User: The surface this antibody Fv covers spans strands and neighboring helices of a type II toxin-antitoxin system RelE/ParE family toxin from Myxococcia.

Target: MNPDAVEFTTSARVELDETLEYIAARNPDAATRLRVAIGATLATLAAPHPRVDGPTARLSTGIPCRQRFVHPVTLYYDRAPGLVLVLHVWHHAREPIAR

Starting Fv: VH: QVQLVQSGAEVKKPGSSVKVSCKASGGTLSGGEIGWVRQAPGQGLEWVGSVFPFLGAANYARKFQGRVTITADKSSNIAYMELTSLRFEDTAVYYCARVRNGVDPETGELLGLAMDVWGQGTTVTVSS VL: QSALTQPPSASGSPGQSVTISCTGTYNDIGSGNYVSWYQQHAGKVPKLMIFEVSKRPSGVPDRFSGSKSGNTASLTVSGLQAEDEADYYCSSLDTKTLRFVFGGGTKLTVL

Predicted structure:
């Protein structure tokens, strides 16, 4: 069994990188820990078994998705055969983009 | 590994349209983003736009907004770029390329936003 | 349409170092780390040489290096070899519009 591919939308990648840069300016070690934690979380979501998806959600655009919290951000993602697609990386201090 | 094979050369008249195809082999389009870049004779590279095949969502350079449509057919593993209202200055080689934007499955490291696999190019000539 | 600014040509003798600049704005070079460099030999397709400002794909020799300062990115080719003669393009992502942009290209001549 092969793990699912993990991809980012361009907006999700920019959101991730801007969040990590913001945190790194204040605490580089915290930014490193978050990056590692996000990588580990995505690897868990991509693993063939067991599969543990986060709660369902709906983006403000109406697009259905799933969410997974990795303090202090939420990963909003969707799943297709062989693919985990990260749609947004959202810092909790911002206005919610999903319900 | 993944290879991108494009459709053959086209000769078109001004005001017409062209649709260029880009087929993935050795992998699938659904796992990545596909970009389109053109190069006019003796000129540099110019980004036209891109599509994320799973979502069908496309983004276009401002210059081409309204004249270009970029799509993907996941079932056939083919991406398309259609450019309408062709002008003489649209004469160029059109490349498709895979945009690298994911996670290395072995290391878990984030991959950069870069065009790492390129098609062979499709020459489009606009002449009367 | 906005393009990144590169010198149209650069040259060096075998064994020397050459640096090619790529100047943009805060939104495309200054604000993020999305600079890539592509090598294109005459009649060939572009090849990725550098991504994320300074990283090399597997198979690209370490004499190719990248950096940035402010709104200017740089590609340095050290230990110049005849096979390095090609056109070089920078590229980046404009973080406000989420659109890619390319530089105008630099023809590198090995003397």
């Amino acid at each position: 069994m092969n793990p699912d591919a993990v991809e980012f939308t361009t907006s999700a990648r920019v959101e991730l990188d801007e969040t990590l840069e913001y945190i790194a300016a204040r605490n580089p070690d915290a930014a490193t820990r978050l990056r590692v934690a996000i990588g580990a979380t995505l690897a868990t979501l991509a693993a063939p078994h067991p599969r543990v998806d986060g709660p369902t959600a709906r983006l403000s655009t109406g697009i259905p998705c799933r969410q997974r919290f990795v303090h202090p951000v939420t990963l909003y993602y969707d799943r297709a055969p062989g693919l985990v697609l990260v749609l947004h990386v959202w810092h909790h201090a911002r206005e919610p983009i999903a319900r | 590994q993944v290879q991108l094979v494009q459709s053959g050369a086209e000769v078109k008249k001004p005001g017409s349209s062209v649709k260029v195809s880009c087929k993935a082999s050795g992998g699938t389009l659904s796992g990545g983003e596909i970009g389109w870049v053109r190069q006019a004779p003796g000129q540099g590279l110019e980004w036209v736009g891109s599509v994320f095949p799973f979502l069908g969502a496309a983004n276009y350079a401002r210059k081409f907004q309204g004249r270009v449509t970029i799509t993907a057919d996941k079932s056939s593993n083919i991406a398309y770029m259609e450019l309408t209202s062709l002008r003489f200055e649209d004469t160029a080689v059109y490349y498709c390329a895979r945009v690298r934007n994911g996670v290395d499955p072995e290391t878990g490291e984030l991959l950069g936003l870069a065009m790492d696999v390129w098609g062979q190019g499709t020459t489009v000539t606009v002449s009367s | 349409q906005s393009a990144l600014t590169q010198p149209p040509s650069a040259s060096g003798s075998p064994g020397q170092s050459v640096t090619i600049s790529c100047t943009g704005t805060y939104n495309d070079i200054g604000s993020g780390n999305y600079v890539s460099w592509y090598q294109q030999h005459a009649g060939k397709v572009p090849k990725l040489m550098i991504f994320e400002v300074s990283k090399r794909p597997s198979g690209v020799p370490d004499r190719f290096s990248g950096s940035k300062s402010g709104n200017t990115a740089s590609l340095t080719v050290s230990g110049l070899q005849a096979e390095d003669e090609a056109d070089y393009y920078c590229s980046s992502l404009d973080t406000k519009t989420l659109r890619f942009v390319f530089g105008g290209g630099t023809k590198l001549t090995v003397l």

How do the two meet?

Reply: The structures are computed, and every verdict rests on a predicted interface score, not a measured affinity. Binder residues carry HC or LC for heavy or light chain, target residues have no prefix, and numbering is sequential along each chain.

CDR-H2 lies against the strands around D78 and L85. CDR-H3 pairs its backbone with V6 and F8, while the light chain covers the helix from T10 to D17.

User: What does HC S30N+F54Y do in the first trial?

Reply: It is predicted to strengthen binding and becomes the parent, the design that further substitutions build on. In CDR-H2, tyrosine keeps a ring against A80 and L85 and adds a hydrogen bond to D78. HC 30 in CDR-H1 only grazes L83 either way, so the new hydroxyl is the likelier contributor, though the pair does not isolate it.

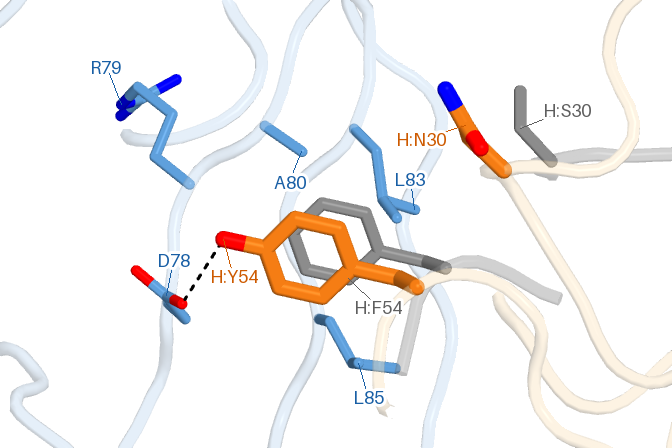
HC S30N+F54Y near D78, A80 and L85, with old side chains gray, new ones orange and target residues blue. In every panel, a dashed line is a polar contact in that particular model; the text goes by what most predictions agree on, which may be fewer bonds.

User: And HC F52L+P105V?

Reply: Computed binding goes up, and both are carried forward. In CDR-H2, leucine at HC 52 keeps T9 but lets go of L85. In CDR-H3, proline touches only P3, whereas valine also reaches V6 and A46, and nearby HC V103 gains L42. Broader nonpolar packing by this loop may explain the gain.

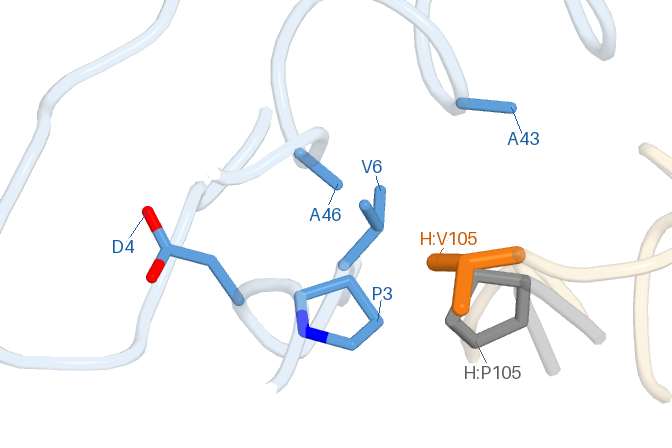
HC P105V with P3, V6 and A46.

User: How does HC N30Y+V103N fare?

Reply: Predicted binding is weaker, so the parent stays. The tyrosine gains A80, P81 and L83, but asparagine at HC 103 loses valine's backbone hydrogen bond with V6 and its packing against V6, F8 and L42. A polar amide probably suits that hydrophobic patch poorly.

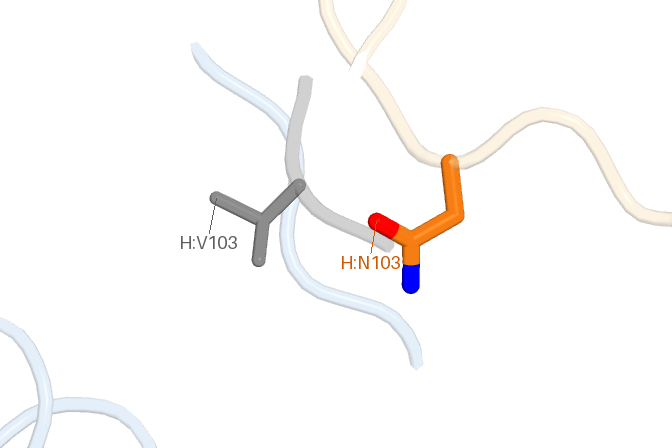
HC V103N, with the old binder overlaid on the new pose.

User: What about HC G31F+Y54G?

Reply: It is inferior by the score and is dropped. In CDR-H1, phenylalanine meets A5, where glycine only brushes E7 and L83. Glycine at HC 54, however, gives up the D78 hydrogen bond and nearly all the ring's packing, which plausibly outweighs that gain.

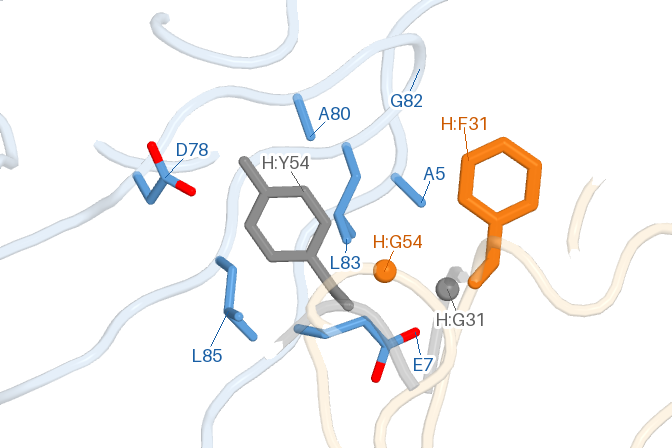
HC G31F+Y54G with A5, D78, L83 and L85.

User: What comes of HC Y54I + LC L98I?

Reply: Computed binding goes down sharply, and the parent stands. Isoleucine at HC 54 retains only L85 and has no polar group for D78. In CDR-L3, either isomer touches T10, S11 and V14, but elsewhere the salt bridge from LC E52 to R13 disappears. Losing polar links in separate regions may account for the size of the drop.

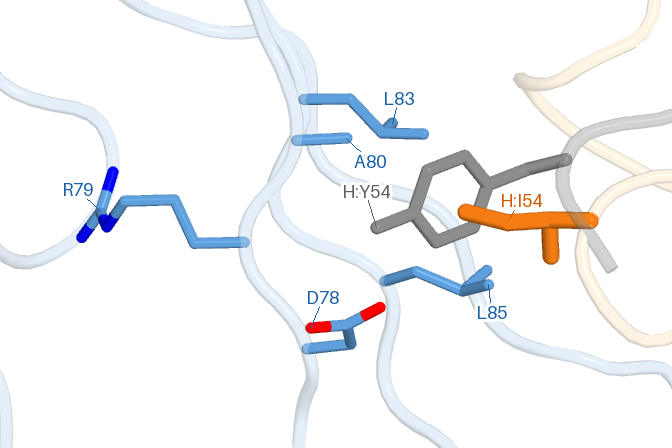
HC Y54I with D78, A80 and L85.

User: And the reversions HC Y54F+V105P?

Reply: Together they are predicted to weaken binding, so neither is kept. Phenylalanine still covers the strands but cannot hydrogen bond to D78. Proline loses valine's hold on P3, V6 and A46, and HC V103 parts from L42. Either substitution could be responsible.

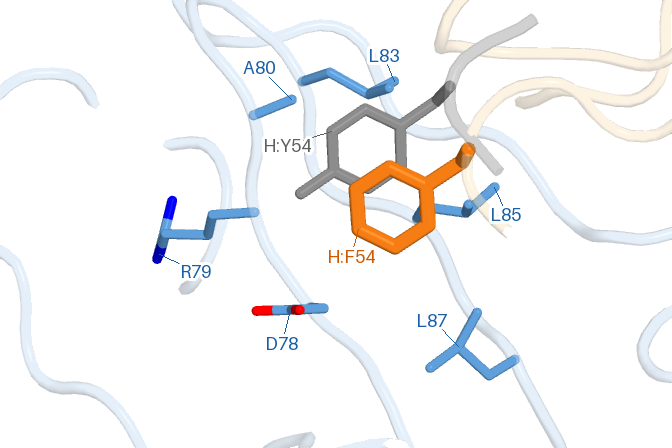
HC Y54F with D78, A80, L85 and L87.

User: What happens with HC Y54K+L113G?

Reply: Predicted binding is much weaker, and the pair is discarded. Lysine forms a salt bridge with D78 but leaves A80 and L83. HC 113 in CDR-H3 has only marginal contact before or after, though glycine might loosen the loop: HC N101 loses its hydrogen bond to R13, and HC V103 loses L42. Pairing a charge with D78 is not enough here.

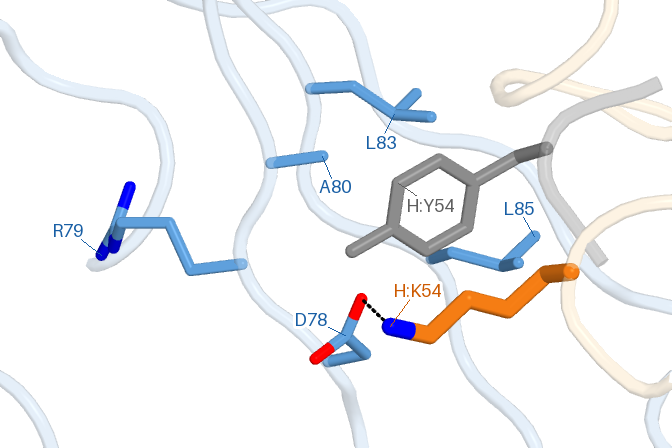
HC Y54K with D78, A80, L83 and L85.

User: How does HC V103A + LC L98F compare?

Reply: By the score it is inferior to the parent, which stays. Alanine preserves the backbone bond with V6 but no longer reaches F8 or L42, while phenylalanine at LC 98 touches the same residues as leucine. This suggests that HC 103 needs nonpolar bulk as well as backbone pairing.

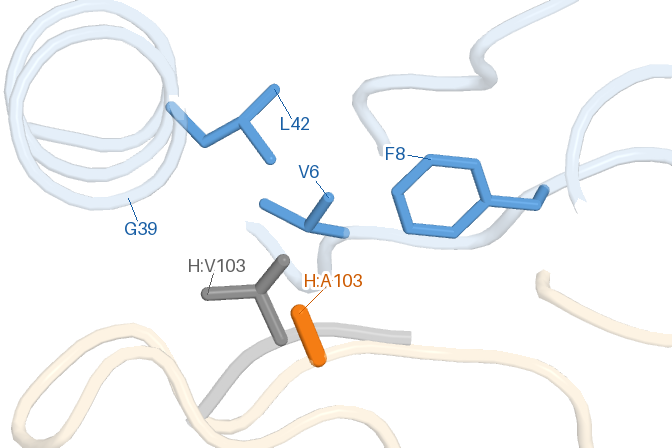
HC V103A with V6, F8 and L42.

User: What about HC G31E + LC L93F?

Reply: Computed binding is about level, so the parent is retained. Glutamate at HC 31 stays peripheral, like glycine. In CDR-L3, phenylalanine adds V14 to leucine's T10 contact, but LC Y34 loses V14 and LC L98 loses S11. The packing seems merely redistributed.

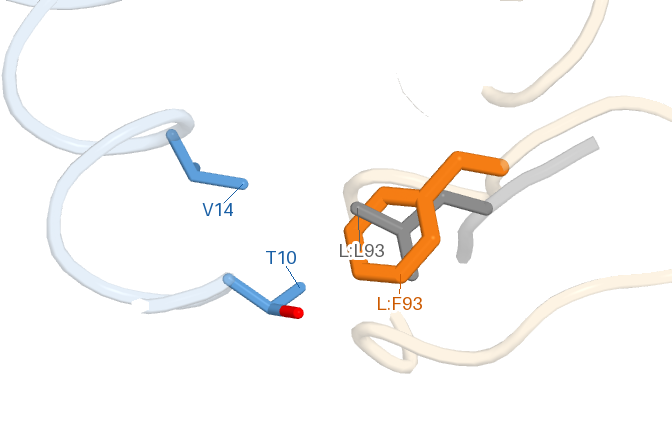
LC L93F with T10 and V14.

User: And HC G108E+A114N, both in CDR-H3?

Reply: Predicted binding is stronger, making this the new parent. Glycine only skims G39 and A40, whereas glutamate rests against the helix at A40 and A43. No salt bridge appears, so its methylene groups may be what helps. HC V105 loses A46, and HC 114 has no stable contact in either form, though an indirect effect is possible.

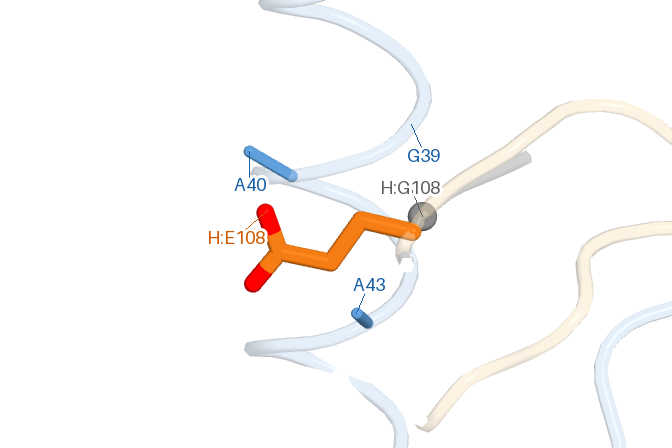
HC G108E with G39, A40 and A43.

User: What does HC L52N + LC L93A do?

Reply: It is predicted to weaken binding and is set aside. HC 52 loses T9 and L85, and LC 93 loses T10. A polar replacement and a shorter one apparently cannot supply the leucines' packing, and a new salt bridge from LC K96 to E18 does not make up for it.

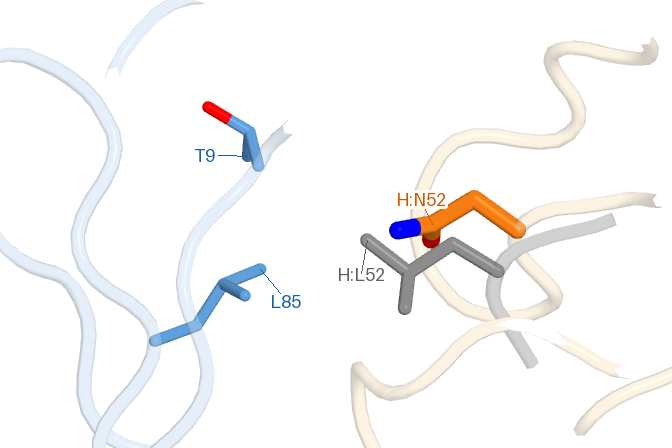
HC L52N with T9 and L85.

User: How about HC N101K + LC G32K?

Reply: The score is essentially unchanged, and neither is adopted. In CDR-H3, lysine trades asparagine's hydrogen bonds with F8 for backbone bonds to E7 and R13 and packing against T9 and T10. In CDR-L1, where glycine hardly reaches E21, lysine forms a salt bridge with it and touches D17 and E18. Gains and losses may cancel.

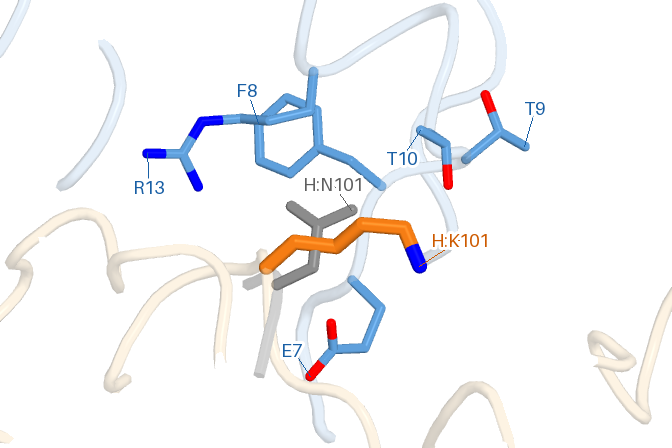
HC N101K with E7, F8, T9, T10 and R13.

User: What is the result of HC Y54I+N101W?

Reply: It is far inferior by the score, so the parent holds. Tryptophan keeps a backbone bond with F8 and lies against F8, T10 and R13. Isoleucine again retains only L85, while HC L55 loses L85 and HC V103 loses L42. Both trials containing HC Y54I fall steeply, which implicates it without clearing the tryptophan.

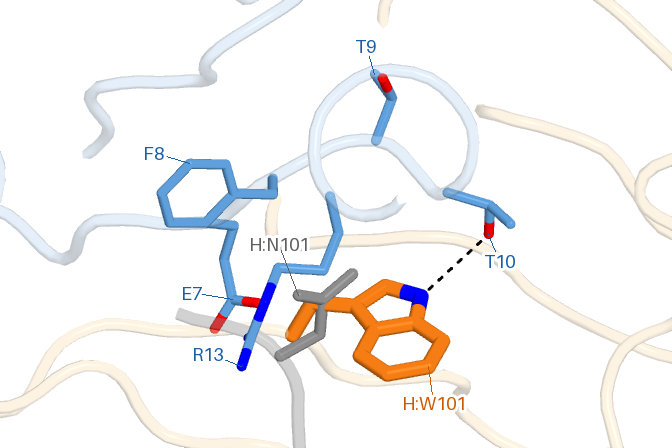
HC N101W with F8, T10 and R13.

User: And HC Y54F+E108N?

Reply: Computed binding goes down, and the pair is not kept. Phenylalanine again forfeits the D78 hydrogen bond, and the shorter asparagine touches G39 instead of A40 and A43. Each removes a contact that accompanies an earlier gain, so both may contribute.

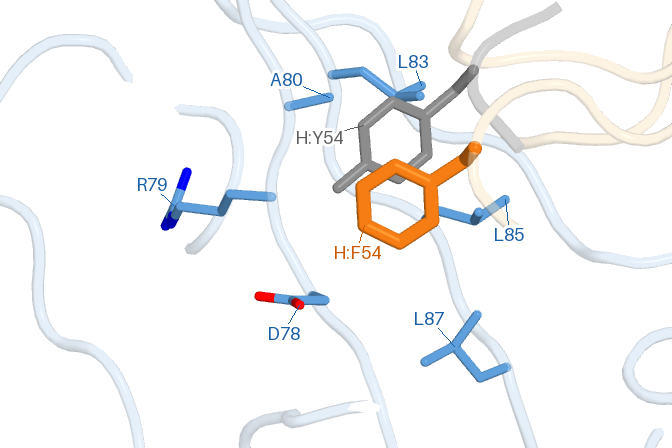
HC Y54F with D78, R79, A80 and L85.

User: What happens with HC Y54R+L111I?

Reply: This design is superior by the score and becomes the parent. Arginine replaces tyrosine's hydrogen bond to D78 with a salt bridge and, unlike lysine, keeps A80 and L83 along with L85. Its long chain and flat guanidinium seem able to supply charge and packing together. HC 111 in CDR-H3 bonds to R13 through its backbone either way, so the contacts do not reveal its share.

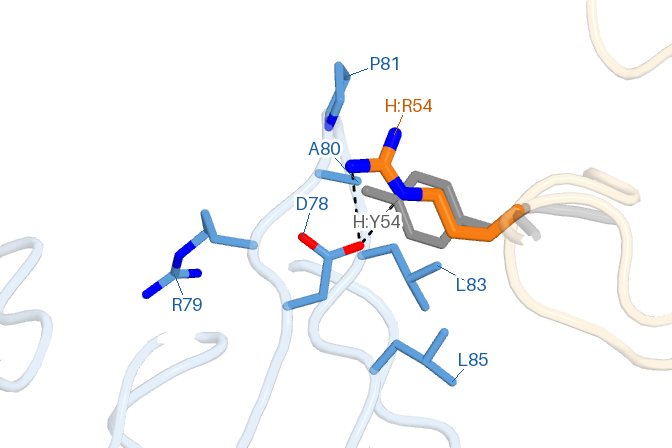
HC Y54R with D78, A80, L83 and L85.

User: How does HC N30S+R54Y compare?

Reply: Predicted binding is about the same, leaving the parent in place. Serine loses a hydrogen bond that asparagine now makes to the P81 backbone. Tyrosine hydrogen bonds to D78 and covers the same nonpolar residues as arginine. The two look comparable here, which cautions against crediting arginine alone for the preceding gain.

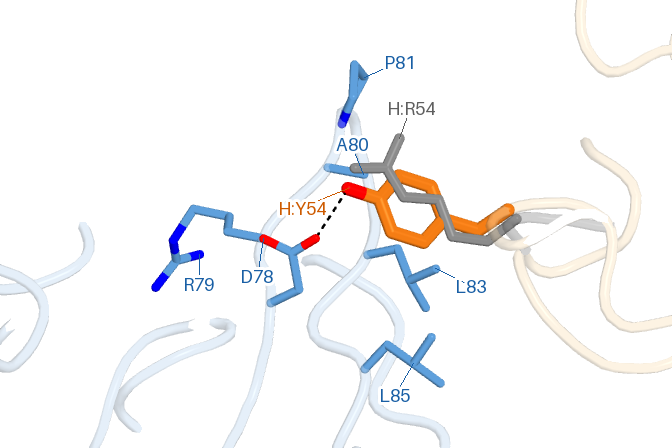
HC R54Y with D78, A80, L83 and L85.

User: What about HC L29F+E106R?

Reply: Computed binding holds roughly steady, and the parent stays. Neither position, in CDR-H1 and CDR-H3 respectively, engages the target consistently before or after, which may be why added bulk and a charge reversal are tolerated. HC V105 gains A43 without evident benefit.

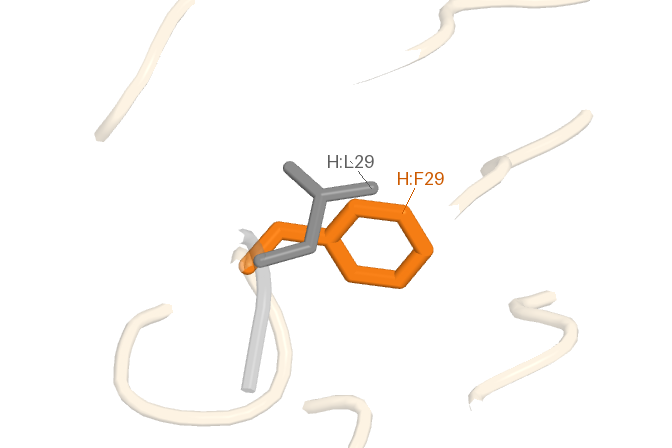
HC L29F, with no target residue near enough to draw.

User: And HC R54Y+N101G?

Reply: It scores about even with the parent and is not carried forward. Tyrosine again engages D78 and its neighbors. Glycine loses the hydrogen bonds with F8, and the salt bridge from LC E52 to R13 also goes. Backbone bonds from HC G101 to R13 and HC G102 to E7 may compensate, along with HC L113 settling against R13.

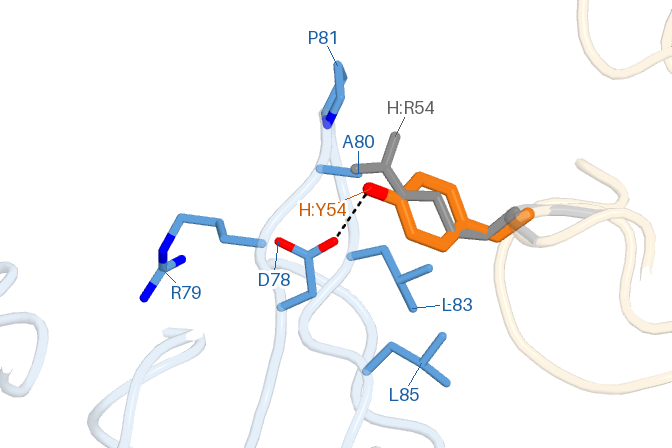
HC R54Y beside D78, R79, A80, L83 and L85.

User: Which design is best overall?

Reply: It is the parent that emerges from HC Y54R+L111I: VH: QVQLVQSGAEVKKPGSSVKVSCKASGGTLNGGEIGWVRQAPGQGLEWVGSVLPRLGAANYARKFQGRVTITADKSSNIAYMELTSLRFEDTAVYYCARVRNGVDVETEELIGLNMDVWGQGTTVTVSS VL: QSALTQPPSASGSPGQSVTISCTGTYNDIGSGNYVSWYQQHAGKVPKLMIFEVSKRPSGVPDRFSGSKSGNTASLTVSGLQAEDEADYYCSSLDTKTLRFVFGGGTKLTVL

Relative to the start, it carries HC S30N+F52L+F54R+P105V+G108E+L111I+A114N and an unchanged light chain. Its predicted binding is far stronger, and its interface is modelled with confidence.

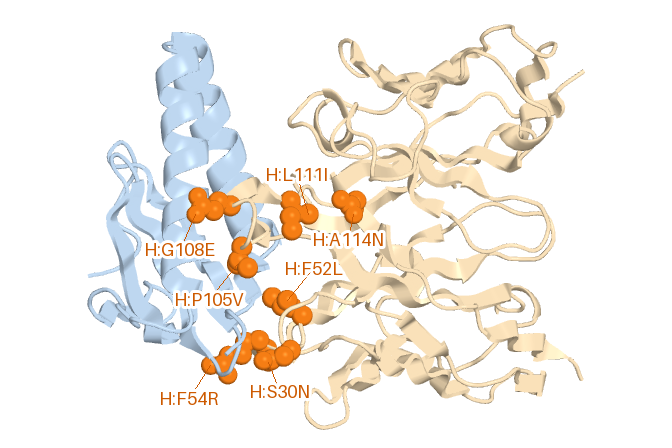
The whole final complex, with the target pale blue, the binder pale orange and side chains that differ from the start as orange spheres.

User: What does this target want from a binder?

Reply: Because the substitutions come in pairs, individual preferences are inferences. At HC 54, the predictions favor arginine or tyrosine, which bond to D78 while covering A80, L83 and L85. They favor valine at HC 103, pairing with the V6 backbone and reaching F8 and L42, supported by valine at HC 105 near P3 and glutamate at HC 108 against A40 and A43. Leucine suits HC 52 beside T9 and L85, and leucine or phenylalanine suits LC 93 beside T10. HC 101 appears more adaptable, accepting lysine or glycine alongside their partner substitutions.

The predictions argue against glycine, isoleucine, phenylalanine or lysine at HC 54, each of which does at most part of that job, and against small or polar replacements at HC 103, HC 52 and LC 93. Glycine at HC 113 and tryptophan at HC 101 remain suspect. Overall, they favor adding polar bonds while preserving the nonpolar packing around them.